Student: The target is a CheW-like domain-containing protein from Deinococcus, possibly just one domain of it: MTRLERRAARLAAPLDAQRPPVNALLLRVAGEEYAAPLAQLLEILPANLTALPRTAPHVAGLQVVRGELLGVLRADVLLTGRAHPPPRPGRVLVTAAGAGTCGLLVDDATDLVWVDDQLQPAPFHSPGVSGLTAAGLAVLDLHRLLHALPAPWRPAP

The starting binder is a nanobody, with both chains numbered sequentially: QVQLQESGGGLVQAGGSLRLSCAASGQTSGLNMTGWFRQAPGKEREFVALIFLSDGSKYYADSVQGRFTISRDNAETTVYLQMNSLKPEDTAVYYCAARLRGEDPPDGAFAYWGQGTQVTVSS

Folding the sequences together gives this model.
């Protein structure tokens, strides 16, 4: 279906069937912008982490959420392969991870945007990137970003 | 299983104010975000404001930044949109939308929508 046909279908549909005009949260990680689908976000938290000793570079630490421990991973390491100095204060995105939840530490969450469902392939394999918008904005899949990681913590229920 | 009802719309002169309410009922204990959207005749629905209920983070469309304020009343599961300095361009049907924590709706971020309330700003 072409973009014109999709737009025409949206305008002809009953109001309760129309897609929302935003579907993604614009993030900043290590100086770059990414979009995370709102549908994959359970919540956003200000970062309040307890560091874990002797853990993998992608592990940011633990955060207490409603009396439960949330394991939190570094988005900069997962996306770029390198740790960067985190800005203060960071944000933690909470998403589903297997039977529980996991947090993802990002530098900031700055805006809400609409991301089209037709993405261009990323030029290199990048775990957790679904593709690029026409403007070159990388769109994340938070579940895939977390999929291949060993977790030294327990997911929250 | 969550129902949303907007109220507070009406006719107002340019420069005036209105306060919209979105009352949630049903199984509301897991609400994680609530937003306001609007649609003028013949135009696509546009984003107005959103609040994440877990930390109170608020996001606004550029067109309303500094004029509109989203807030909530924790005692009543009601989310408000205070609209100040209204302009004729703000004329639209305003909808509230919400999502429960733990939901993964197939069409996007919002599973529940209200029926809308009309706001008309005359010049």
């Amino acid at each position: 279906m072409t973009r014109l046909e999709r737009r025409a279908a949206r305008l002809a549909a009953p109001l309760d069937a129309q897609r929302p005009p935003v579907n993604a949260l614009l993030l900043r990680v290590a100086g770059e912008e990414y979009a995370a689908p709102l549908a994959q976000l359970l919540e956003i938290l200000p970062a309040n982490l307890t560091a874990l000793p002797r853990t993998a570079p992608h592990v940011a630490g633990l955060q207490v959420v409603r009396g439960e421990l949330l394991g939190v991973l570094r988005a900069d390491v997962l996306l770029t392969g390198r740790a960067h100095p985190p800005p203060r204060p960071g944000r933690v995105l909470v998403t589903a991870a297997g039977a529980g939840t996991c947090g993802l530490l990002v530098d900031d969450a700055t805006d809400l945007v609409w991301v089209d469902d037709q993405l261009q392939p990323a030029p290199f394999h990048s775990p957790g990137v679904s593709g690029l918008t026409a403007a070159g904005l990388a769109v994340l899949d938070l579940h895939r970003l977390l999929h291949a990681l060993p977790a030294p913590w327990r997911p929250a229920p | 299983q969550v129902q949303l009802q907007e109220s507070g719309g009406g006719l107002v002169q340019a420069g005036g104010s209105l306060r919209l309410s979105c009352a949630a009922s049903g199984q509301t204990s897991g609400l994680n975000m609530t937003g306001w959207f609007r649609q003028a005749p013949g135009k696509e629905r546009e984003f107005v404001a959103l609040i994440f209920l877990s930390d109170g983070s608020k996001y606004y469309a550029d067109s309303v930044q500094g004029r509109f304020t989203i807030s909530r009343d924790n005692a009543e599961t009601t989310v408000y949109l205070q609209m100040n300095s209204l302009k004729p361009e703000d004329t639209a049907v305003y909808y509230c939308a919400a999502r429960l924590r733990g939901e993964d709706p197939p069409d996007g971020a919002f599973a529940y929508w209200g029926q809308g309330t009309q706001v008309t700003v005359s010049s």

Where does it sit?

Tutor: Across a surface of strands, loops and helical segments that mixes hydrophobic side chains, charges and exposed backbone. All structures and binding outcomes here are predictions from modeled complexes, not measurements.

Student: What does F52Y+Y59F+R101W do?

Tutor: Predicted affinity is far lower than for the starting design. Originally, binder Phe52 touches target Ile44, binder Tyr59 hydrogen-bonds to the backbone of target Ala109, and binder Arg101 lies near the like charge of target Arg66. No reliable pose emerges afterward, and no single substitution can be blamed.

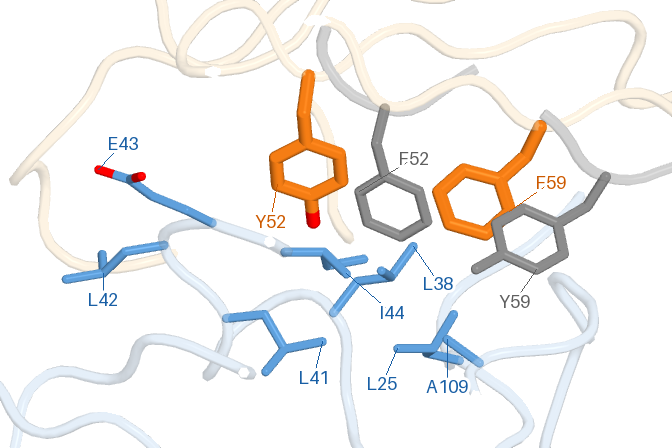
Y59F and F52Y near target Leu25, Ile44 and Ala109, with old side chains gray, new ones orange and target residues blue. These views use one predicted model apiece and draw its polar contacts as dashes; only those that persist from model to model count as bonds in the text.

Student: And D104T, in CDR3?

Tutor: The predicted effect is positive, making this the running best. Binder Asp104 has no steady contact, and threonine only grazes target Ala39, while contacts elsewhere with target Pro20 and Leu38 disappear. The contacts don't explain the gain.

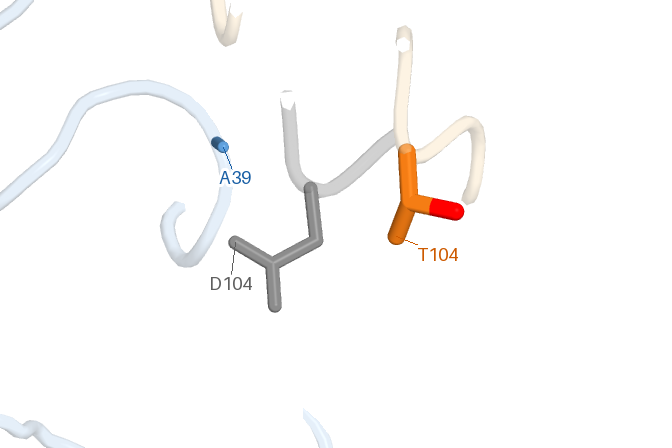
D104T beside target Ala39.

Student: What about adding D55S, in CDR2?

Tutor: Predicted affinity is lower. Binder Asp55 touches target Ile44 and Pro46 and forms a salt bridge with target Arg91. Serine instead hydrogen-bonds to the Ile44 backbone. In this setting, that bond and the gains elsewhere may not repay the lost contacts.

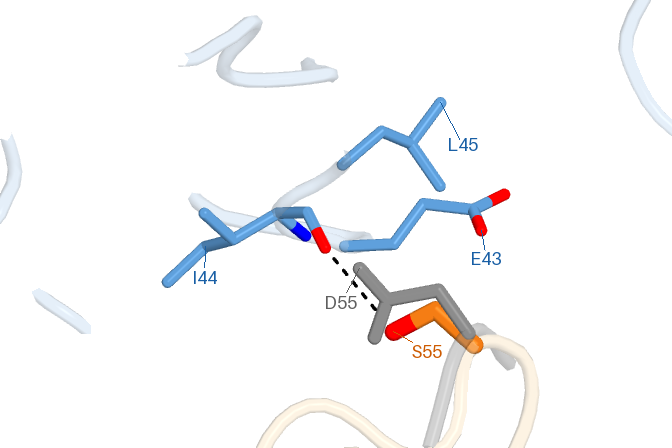
D55S near target Glu43, Ile44 and Leu45, with the old binder laid onto the new pose.

Student: How does D55F+T104Q+G108M fare?

Tutor: Its predicted effect is negative. Binder Phe55 trades the salt bridge for hydrophobic contact with target Leu45 and Val65, and binder Gln104 rests against target Ala39. Binder Met108 loses glycine's backbone hydrogen bond to that alanine and only brushes the target. The pose also shifts, obscuring the cause.

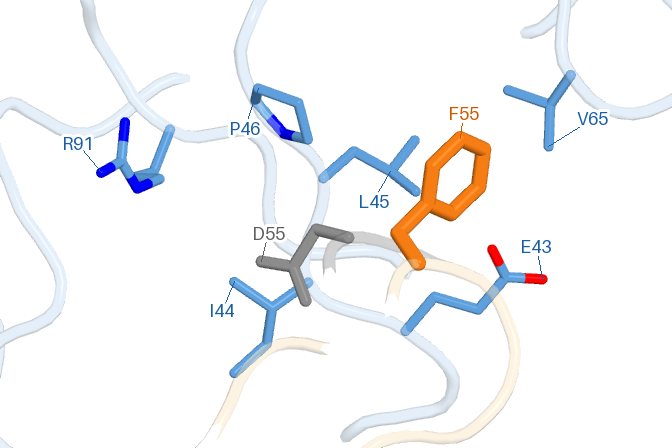
D55F among target Leu45, Pro46, Val65 and Arg91.

Student: What happens with N32F+S54F?

Tutor: Predicted affinity is much lower. Binder Asn32 and Ser54 hydrogen-bond to the backbone of target Leu42 and Ile44, respectively. With the phenylalanines, the complex cannot be modeled confidently. One or both rings may be hard to accommodate so near the target backbone.

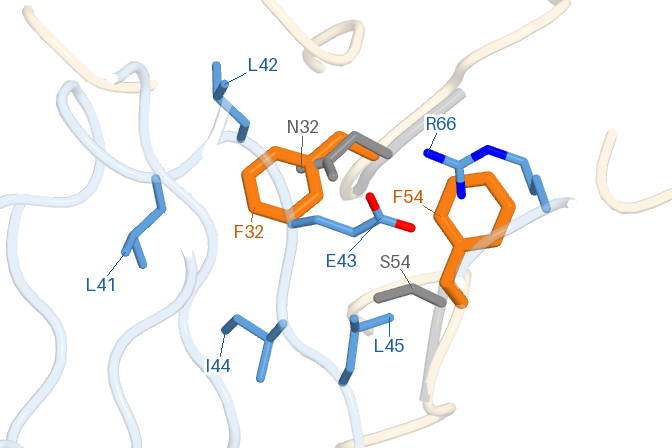
N32F+S54F near target Leu42, Glu43 and Ile44.

Student: And S54K+D55S+S57T?

Tutor: Predicted affinity is higher, so all three join the running best. Binder Lys54 keeps contact with target Glu43 but loses serine's bond to the backbone of target Ile44. Binder Ser55 and Thr57 both bond to that backbone, and the threonine also leans against Ile44, where Ser57 has no steady contact. Binder Arg99 loses backbone bonds, and binder Asp55's and Arg101's salt bridges go. Since D55S alone is unfavorable, its partners probably supply or enable the gain.

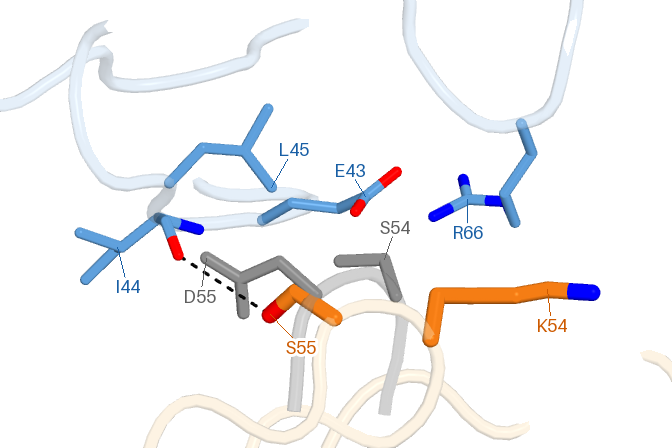
D55S and S54K near target Glu43, Ile44 and Arg66, with the old binder laid onto the new pose.

Student: What does F52N do?

Tutor: The predicted effect is strongly negative. Binder Phe52 lies against target Ile44, and asparagine yields no dependable pose. A small polar side chain probably cannot replace the ring's hydrophobic surface.

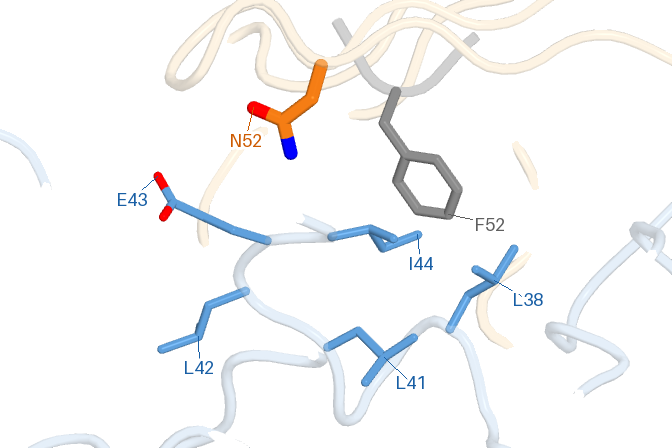
F52N among target Leu38, Leu41, Leu42 and Ile44.

Student: What about F52Y+S55L?

Tutor: This design has far lower predicted affinity. Binder Tyr52 keeps contact with target Ile44 and hydrogen-bonds to the backbone of target Leu41. Binder Leu55 touches target Glu43, Leu45, Val65 and Arg66 but forfeits serine's backbone bond. Either that loss or the cost of burying tyrosine's hydroxyl could outweigh the added contacts.

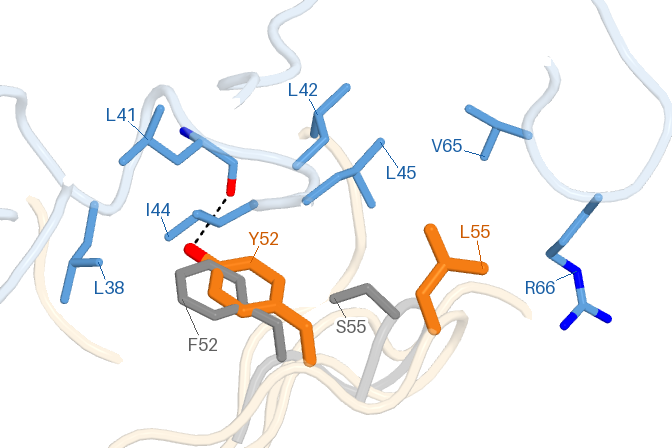
F52Y+S55L near target Leu41, Ile44, Leu45 and Val65.

Student: And A109P, in the binder's CDR3?

Tutor: The predicted effect is positive, and proline is carried forward. Alanine touches target Asn23, while proline reaches target Leu38 too. Elsewhere, binder Asn32 gains a bond to the backbone of target Leu41, and binder Tyr59 meets target Asp111. Proline may help by adding nonpolar surface or steadying the loop.

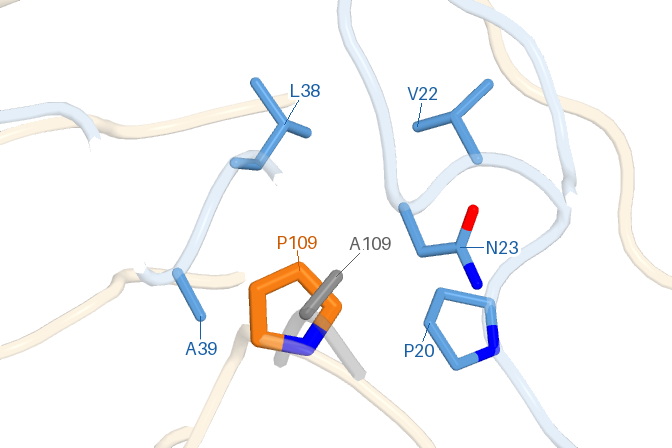
A109P beside target Asn23, Leu38 and Ala39.

Student: What does Y59F do by itself?

Tutor: Predicted affinity is about the same, so the running best keeps Tyr59. Phenylalanine loses the bond to the backbone of target Ala109 but still covers target Leu25, Ile44, Asp111 and Leu112. The ring seems to matter more than the hydroxyl.

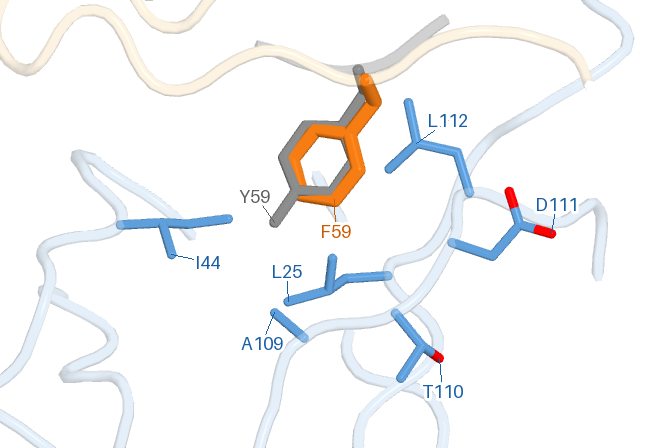
Y59F among target Leu25, Ile44, Ala109 and Leu112.

Student: And T57S?

Tutor: That substitution lowers predicted affinity. Serine keeps the bond to the backbone of target Ile44 but loses the packing against that residue, and binder Tyr59 loses its hydrogen bond and its contact with target Asp111. Threonine's methyl group apparently helps seat this part of CDR2.

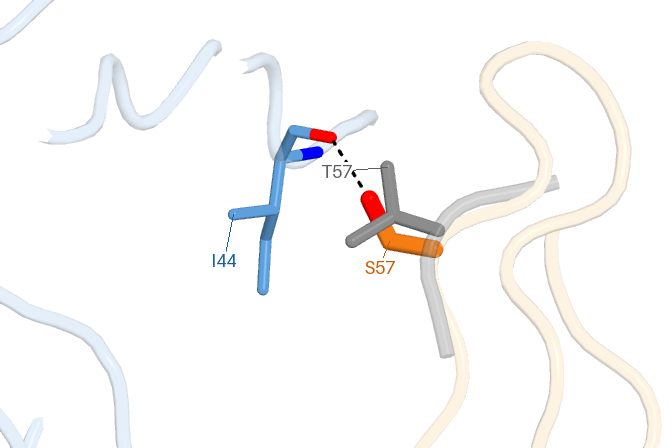
T57S beside target Ile44.

Student: How does Y59Q+T104S fare?

Tutor: It has a large negative predicted effect. Of tyrosine's broad footprint, binder Gln59 retains only target Leu112. Binder Ser104 loses contact with target Ala39, as does binder Met33 with target Leu38. Losing the ring is a plausible cause, though this design doesn't isolate it.

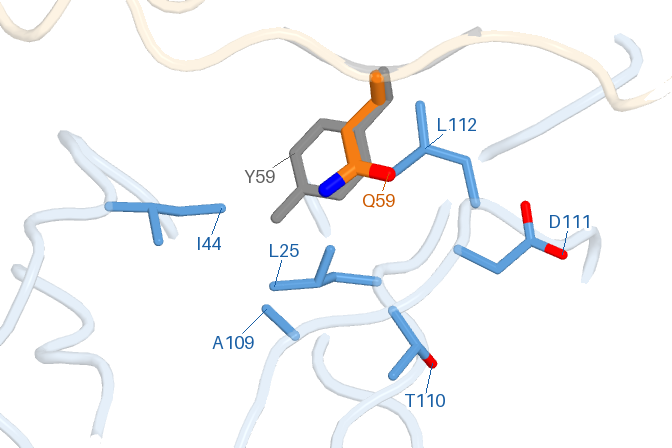
Y59Q near target Leu25, Ile44 and Leu112.

Student: What about Y59D?

Tutor: Predicted affinity is far lower, with no trustworthy pose. Aspartate removes the ring covering target Leu25, Ile44 and Leu112 and would put a negative charge near target Asp111. Both are likely costs.

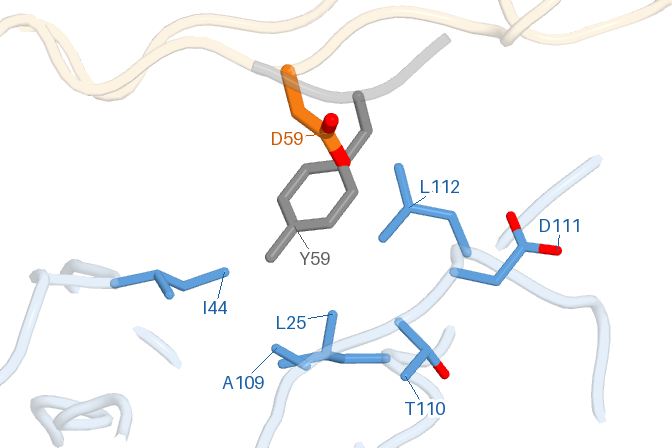
Y59D near target Leu25, Asp111 and Leu112.

Student: And Y59W+R101K+P109V?

Tutor: The predicted effect is roughly neutral, and the running best stands. Each replacement largely repeats its predecessor's packing: binder Trp59 on the patch around target Leu25, binder Lys101 on target Leu42, and binder Val109 on target Asn23 and Leu38. Similar chemistry seems tolerated, although gains and losses elsewhere could cancel.

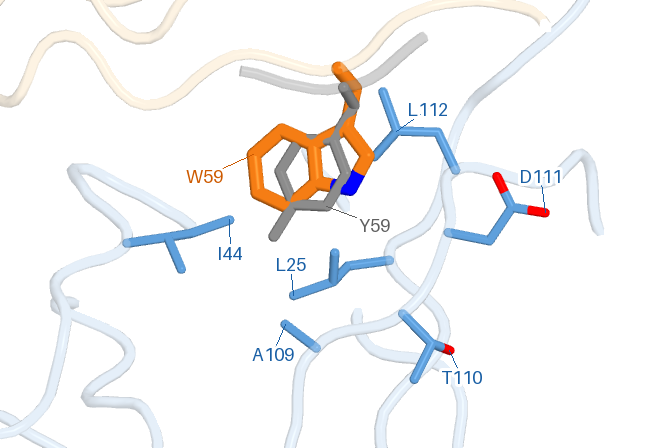
Y59W among target Leu25, Ile44, Asp111 and Leu112.

Student: What happens with L50V?

Tutor: Predicted affinity ends up much lower. Both leucine and valine touch target Leu112, though binder Tyr59 loses contact with target Asp111. The shorter, beta-branched valine may fit less snugly, but the contacts hardly explain so large a drop.

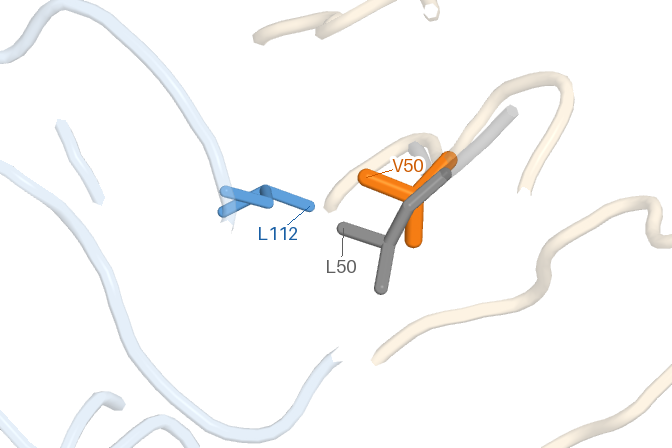
L50V beside target Leu112.

Student: And N32V+M33Y, in CDR1?

Tutor: Predicted affinity is higher, and this becomes the running best. Binder Val32 exchanges asparagine's bonds to the backbone of target Leu41 and Leu42 for hydrophobic contact with Leu42. Binder Tyr33 keeps methionine's contact with target Leu38 and adds a bond to its backbone. The binder's framework Arg45 also engages target Leu15 and Pro21. Either substitution, or both, could be responsible.

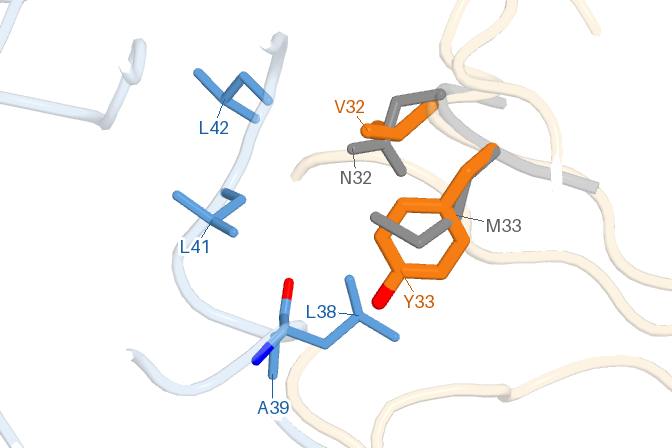
N32V+M33Y near target Leu38, Leu41 and Leu42.

Student: What does Y33M+K54W+P109M do?

Tutor: The predicted effect is negative. Binder Met33 loses tyrosine's bond and only skims target Leu38. Binder Met109 loses target Asn23, and neighboring Phe110 leaves target Pro20 and Val22. Binder Trp54 adds target Leu45 and Val65 to lysine's contacts, but that apparently doesn't compensate. The individual effects remain unresolved.

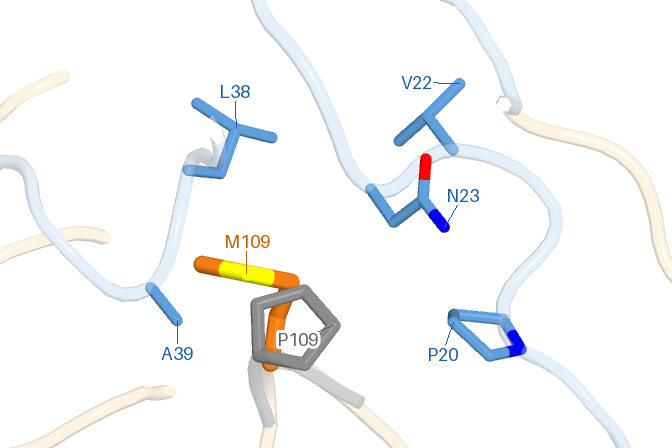
P109M near target Pro20, Val22, Asn23 and Leu38.

Student: Which design is best overall?

Tutor: The one carrying N32V+M33Y+S54K+D55S+S57T+D104T+A109P, with a confidently modeled interface and far higher predicted affinity than the start. Its sequence is: QVQLQESGGGLVQAGGSLRLSCAASGQTSGLVYTGWFRQAPGKEREFVALIFLKSGTKYYADSVQGRFTISRDNAETTVYLQMNSLKPEDTAVYYCAARLRGETPPDGPFAYWGQGTQVTVSS

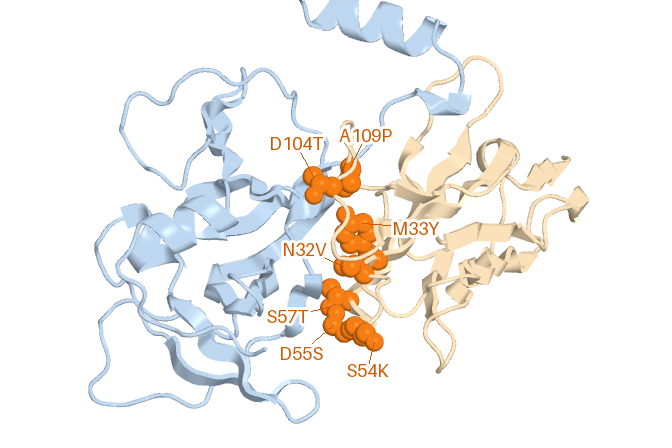
The whole final complex, with the target pale blue, the binder pale orange and side chains that differ from the start as orange spheres.

Student: So what does this target want from a binder?

Tutor: The predictions favor a hydrophobic center in the binder's CDR2: Leu50 against target Leu112, Phe52 against target Leu38 and Leu41 through Ile44, and an aromatic ring at binder position 59 over target Leu25, Ile44 and Leu112. Beside it, they favor small hydroxyl side chains that bond to the backbone of target Ile44, namely binder Thr57 and, in combination with Lys54 and Thr57, Ser55.

Around target Leu38 and Leu42, they favor the binder's Val32 and Tyr33 pair and a compact nonpolar residue such as Pro109. Threonine is preferred to aspartate at binder position 104, for unclear reasons. Binder Arg99 bonds to target backbone, and framework Phe37, Glu44, Arg45 and Phe47 meet the target's N-terminal stretch, though no substitution tests them.

The predictions argue against shortening binder Leu50, removing Thr57's methyl group, or replacing the rings at 52 and 59 with small polar or charged side chains. Designs with tyrosine at 52 or bulky hydrophobic residues at 54 or 55 also have lower predicted affinity, always alongside other substitutions, and sometimes despite making new contacts.